# Designing a minibinder for a DUF971 domain-containing protein

The target is a DUF971 domain-containing protein from Planctomycetota bacterium.

Target sequence: MKIKGSPVQVRPCPPSPAEAPPVTSTTPRTITKSDPTQLRIEWQDGHETVFRAVELRRLCPCARCIDEITGRALLDPATVPEDLTQTDVQLVGRYAISVRFSDGHDTGIYPYPMLREHDPAAS

Starting binder: GPGGHSNLSPEEAAQLLWRFIRALLSGELAPMSEAELKRRFANFFRRYVRRDRLREFLRRLRAKARGLSEEERKHFEYHAWLFREAAREVMRQ

A model of the two together, with the target as the first chain:
Amino acid sequence: MKIKGSPVQVRPCPPSPAEAPPVTSTTPRTITKSDPTQLRIEWQDGHETVFRAVELRRLCPCARCIDEITGRALLDPATVPEDLTQTDVQLVGRYAISVRFSDGHDTGIYPYPMLREHDPAAS
Amino acid sequence: GPGGHSNLSPEEAAQLLWRFIRALLSGELAPMSEAELKRRFANFFRRYVRRDRLREFLRRLRAKARGLSEEERKHFEYHAWLFREAAREVMRQ
């Protein structure tokens, strides 16, 4: 599966035979990146999360961006360019994506539960 | 509680966790669910990693990953993230 220019299907786990109670899914169904300033994730529960590249960059969980011990942000969000794009997005196993950005930052590995938890539309 | 039950240095503890992660990456160990991995990492943290040495431990662990291929490093970073999540949960208890 490739994540370039077109919707790419992530192979979902089969749903239960009976419809389960509503539960927030952290299993992607589709990841779309045709607009390099945005990443769209449709989850198996039908919810859709849209990240701007700038938002993803500010959320980067790598040790250069987040204090490994406290979880405090080390990245000053004001230093992220407003015109940032994602120059590469790849699947990492069945549990994460890696993202390279136009500012040269390439150490971001984004686990799916983290992406669902930080949906910009959720409050 | 106090640091782990062993008196391993951060380097020695990092070597142990590194062996486990390498076995996952190589396929020597069967894949585990995220929940099971998180439980194992929490137990590892409690037993082998002192809270006041956690930063040095993580630095040593990451240093071992410098020889990985780009693809292998992505998987390593996922497991390192999960370990940090597990450790933070233990420290909050």

All structures and changes in binding described here come from computation rather than measurement.

## W to E at position 81

Problem: Evaluate the effect of W to E at binder position 81 on affinity.

Solution: Predicted affinity falls sharply. W81, on helix 4, rests against the target's P111, whereas the variant cannot be placed reliably on the target. An aromatic ring suits proline's nonpolar surface, and a charged glutamate is probably a poor replacement. The starting binder remains the working design.

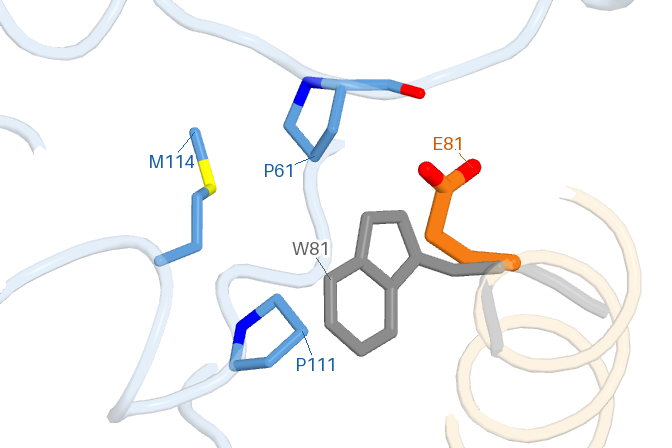
W to E at position 81 on the earlier pose, with the old side chain gray, the new one orange, and target P61, P111 and M114 blue. These views use one predicted model apiece and draw its polar contacts as dashes; the text counts only contacts that most of the models share.

## R to H at position 55, R to I at position 88

Problem: Would these substitutions tighten or loosen the grip on the target?

Solution: Loosen it greatly, the prediction says. The binder's R55, on helix 3, forms a salt bridge with target D67, while its R88, on helix 4, hydrogen-bonds to the backbone of target E68. Both touch the target's I69. The variant has no dependable binding position, perhaps because histidine and isoleucine lack arginine's reach and reliable charge.

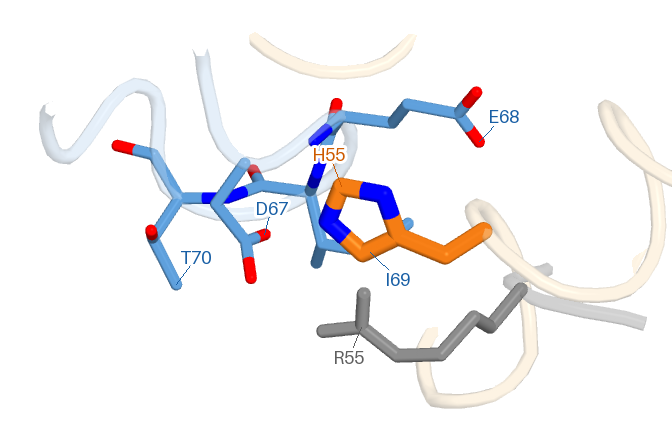
R to H at position 55 on the earlier pose, near target D67, E68, I69 and T70.

## R to A at position 55, H to Y at position 75

Problem: Is this variant a poorer binder than the working design?

Solution: Yes, it is predicted to be far poorer, and its placement is uncertain. Alanine cannot make R55's salt bridge. On helix 4, H75 touches target V92 and hydrogen-bonds to target Y95, a fit that bulkier tyrosine may disturb. Either substitution could be responsible.

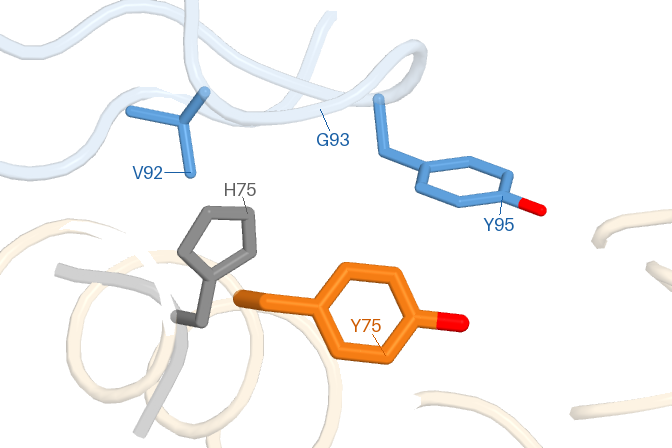
H to Y at position 75, beside target V92, G93 and Y95.

## H to L at position 79

Problem: Is binding worse or better with H to L at position 79?

Solution: Much worse in the model, which finds no convincing complex. H79, on helix 4, only grazes the target's Y95, so its contacts do not explain such a large loss.

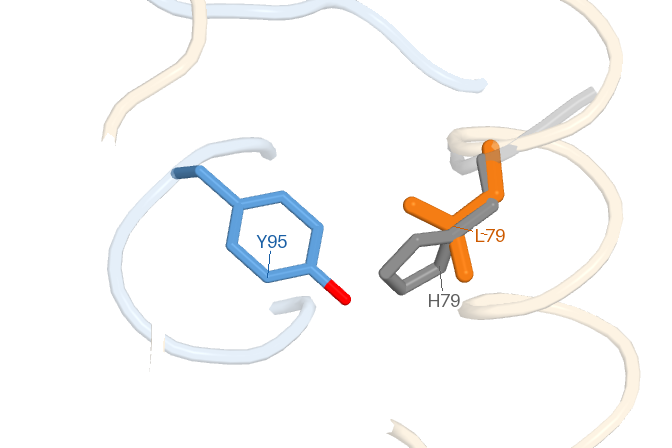
H to L at position 79, near target Y95.

## N to E at position 43

Problem: Evaluate the effect of N to E at position 43 on affinity.

Solution: Predicted affinity increases. Neither residue at this helix 2 position keeps in contact with the target, so any benefit is presumably indirect. Glutamate favors helices more than asparagine does and might steady the fold. This variant becomes the working design.

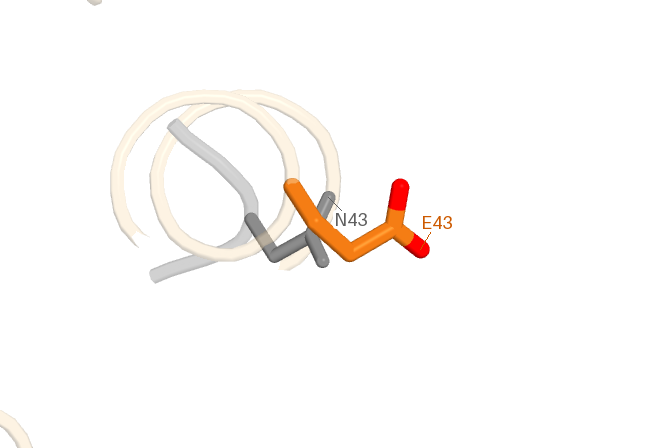
N to E at position 43, with no target residue close enough to draw.

## L to M at position 58, H to V at position 75

Problem: Would this pair tighten or loosen the grip?

Solution: It is expected to loosen it considerably. On helix 3, M58 lies against target E68 just as L58 does. V75 still meets target V92 but loses histidine's contact and hydrogen bond with target Y95. Elsewhere, the binder's E77 leaves target I109, while its R88 gains contact with target I69 and G71. Losing Y95 is a plausible cause, though the substitutions are not separated.

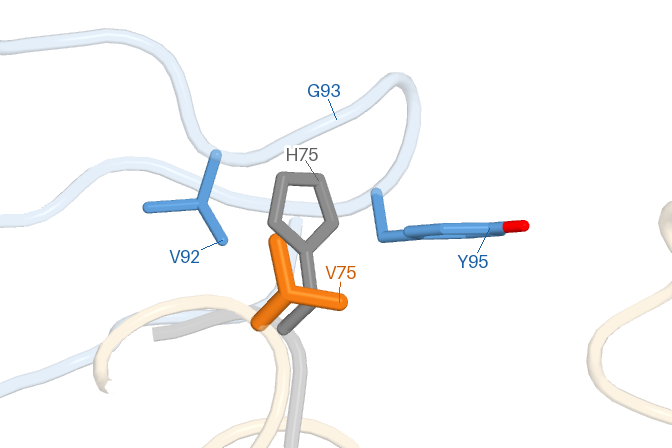
H to V at position 75, beside target V92, G93 and Y95.

## R to K at position 62, M to I at position 91

Problem: Does this variant bind more poorly than the working design?

Solution: Yes, its predicted binding is weaker. On helix 3, K62 preserves arginine's salt bridge with target E68 and also leans against that residue. On helix 4, I91 gives up methionine's faint contact with target I69. These small shifts do not reveal which substitution is costly.

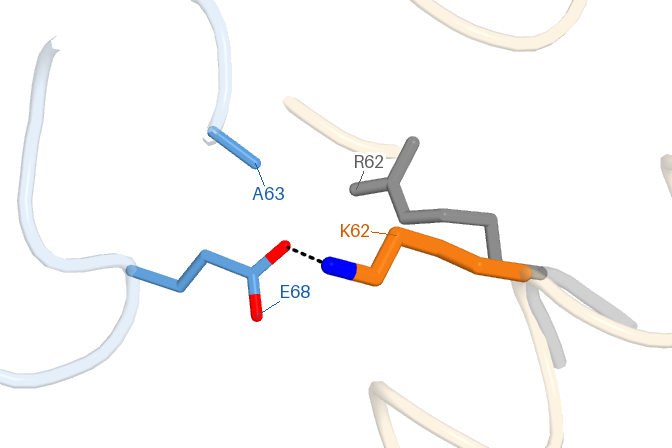
R to K at position 62, near target A63 and E68.

## R to H at position 62, R to Y at position 84

Problem: Is binding worse or better with these two substitutions?

Solution: Far worse by prediction, with no trustworthy arrangement of the complex. Both arginines meet the target's E68, R62 through its salt bridge and R84 by lying alongside it from helix 4. Removing their positive charges probably leaves this acidic loop poorly matched.

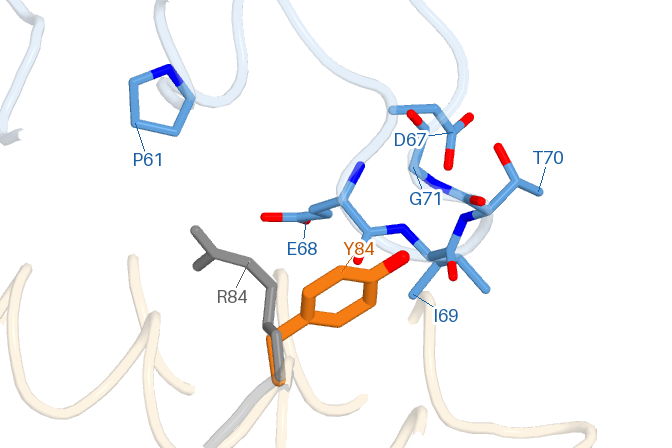
R to Y at position 84 on the earlier pose, with target P61 and D67 through G71.

## E to Q at position 77

Problem: Evaluate the effect of E to Q at position 77 on affinity.

Solution: Computed affinity decreases. Both side chains reach from helix 4 to the target's I109, so that contact offers no explanation. Glutamine has nearly the same shape, which suggests that the negative charge matters.

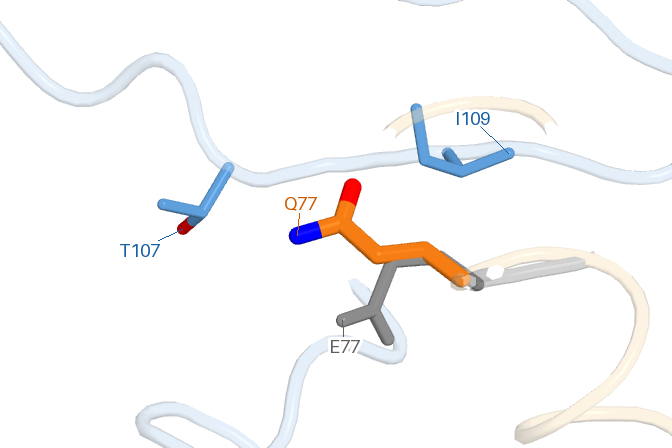
E to Q at position 77, near target T107 and I109.

## K to F at position 74, Y to F at position 78

Problem: Would these phenylalanines tighten or loosen the grip?

Solution: Loosen it markedly, according to a model that cannot settle on a binding position. From helix 4, K74 lies across target V92, S98 and I109 and hydrogen-bonds to S98, while Y78 sits against target Y95 and P111. Phenylalanine offers neither lysine's flexibility and amino group nor tyrosine's hydroxyl, and either change might matter.

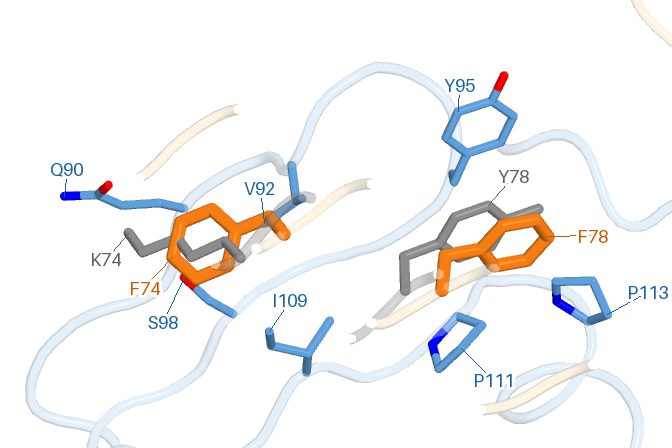
K to F at position 74 and Y to F at position 78, among target V92, Y95, S98, I109 and P111.

## E to R at position 34, R to E at position 62

Problem: Is this variant a poorer binder than the working design?

Solution: Yes, much poorer in the prediction, and no reliable complex emerges. E34, on helix 2, only brushes the target's P113. Glutamate at 62 replaces the salt-bridge partner of target E68 with a like charge. Repulsion is a likely factor, but R34 may contribute too.

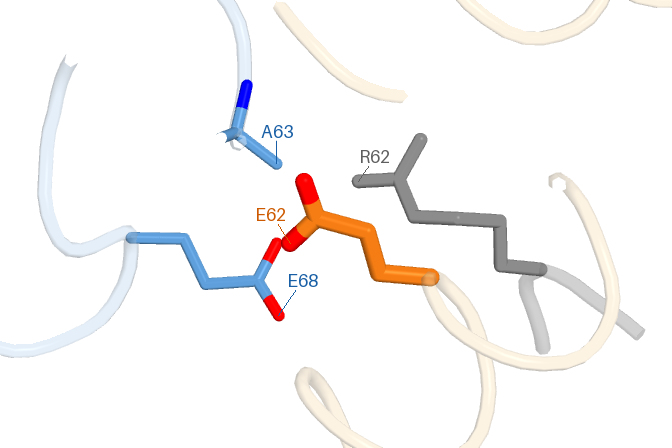
R to E at position 62 on the earlier pose, near target A63 and E68.

## Y to D at position 78, H to N at position 79

Problem: Is binding worse or better with this pair?

Solution: Predicted binding is far worse, and the binder's placement becomes doubtful. Aspartate removes the ring that covers target Y95 and P111, plausibly a serious loss. Asparagine also alters position 79, which has already proved sensitive despite its marginal contact with Y95.

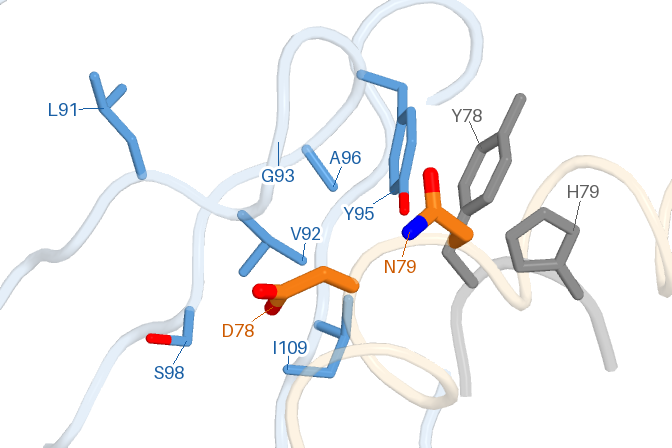
Y to D at position 78 and H to N at position 79 on the earlier pose, near target V92, Y95 and I109.

## L to N at position 58, K to Y at position 74

Problem: Evaluate the effect of these substitutions on affinity.

Solution: Modelled affinity drops steeply, leaving no well-defined complex. Polar asparagine replaces the leucine against target E68, and tyrosine replaces the lysine spanning target V92, S98 and I109. A ring may fit badly at 74, although both aromatic variants carry a second substitution.

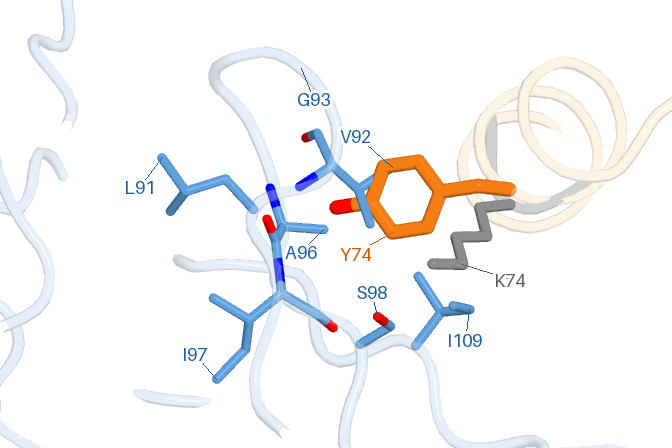
K to Y at position 74 on the earlier pose, near target V92, S98 and I109.

## E to T at position 77

Problem: Would E to T at position 77 tighten or loosen the grip?

Solution: Loosen it, by prediction. Threonine keeps glutamate's contact with target I109, as glutamine does. Both replacements are neutral, again pointing to a role for the charge, though no salt bridge with the target accounts for it.

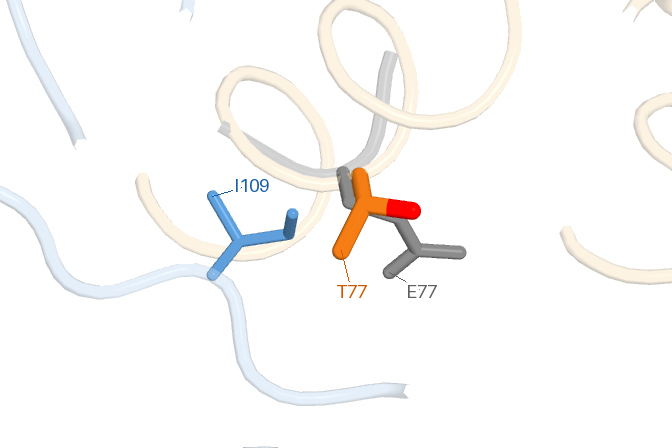
E to T at position 77, beside target I109.

## R to K at position 62

Problem: With this substitution alone, is the variant a poorer binder?

Solution: Yes, it is computed to be poorer, even with M91 intact. The salt bridge with target E68 survives, so charge alone seems insufficient. Arginine's broad guanidinium group may engage the carboxylate better than lysine's amino group.

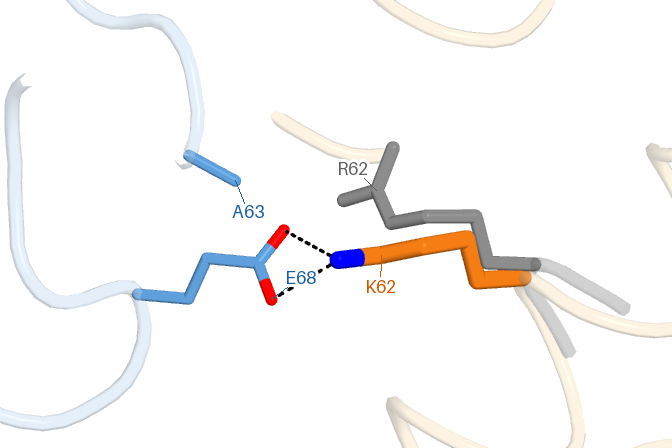
R to K at position 62, with target A63 and E68.

## E to K at position 34

Problem: Is binding worse or better with E to K at position 34?

Solution: Much worse, the model predicts. Lysine makes fuller contact with target P113 than glutamate does, so the contacts do not explain the loss. Positive charge may be unwelcome here, which would also fit the earlier variant carrying R34.

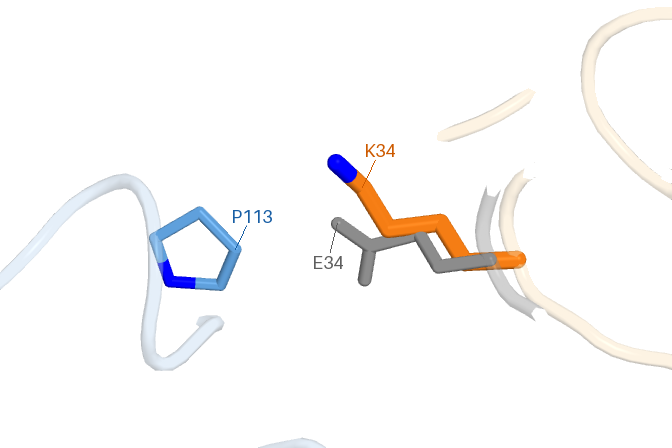
E to K at position 34, beside target P113.

## N to G at position 7, E to Y at position 34

Problem: Evaluate the effect of this pair on affinity.

Solution: Predicted affinity increases. Position 7, in a loop, has no lasting target contact before or after. Y34 settles against target P113, while the binder's W81 gains target M114 and its R88 gains target I69 and G71. An uncharged ring on proline is an appealing explanation, but G7 may share the credit. Both substitutions join the working design.

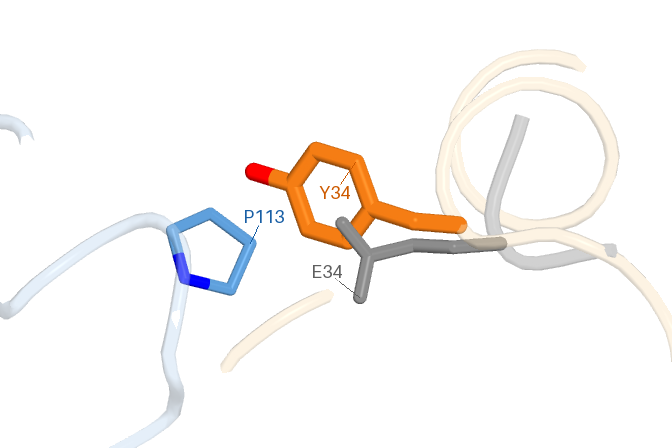
E to Y at position 34, beside target P113.

## What this target wants from a binder

The best design carries G7, Y34 and E43, and is predicted to bind far better than the starting binder, with a confidently modelled interface.

Final binder: GPGGHSGLSPEEAAQLLWRFIRALLSGELAPMSYAELKRRFAEFFRRYVRRDRLREFLRRLRAKARGLSEEERKHFEYHAWLFREAAREVMRQ

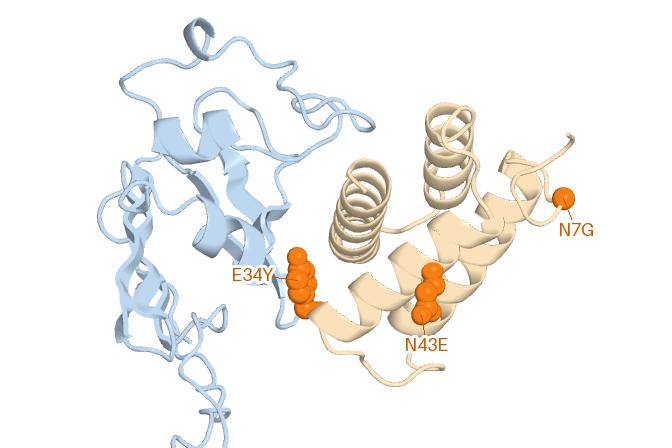
The final complex, with the target pale blue, the binder pale orange and the changed side chains as orange spheres.

Along the target's loop from D67 to G71, the predictions favor arginines at binder positions 55, 62, 84 and 88, with L54 and L58 supplying nonpolar contact. R55 pairs with target D67, R62 pairs with target E68, and R88 bonds to that residue's backbone. Only position 62 is tested alone, and there even lysine falls short.

On the target's strands, they favor the binder's slender K74 across V92, S98 and I109, its hydrogen-bonding H75 at Y95, and its acidic E77 beside I109. Aromatic side chains suit the target's prolines, with the binder's Y78 and W81 on P111 and its Y34 on P113. Support for K74, H75, Y78 and Y34 comes from paired substitutions.

The predictions argue against removing those arginines, putting acids in place of the aromatic rings, neutralizing position 77 or placing a positive charge at 34. They also favor keeping H79 and E43, although neither makes substantial contact with the target.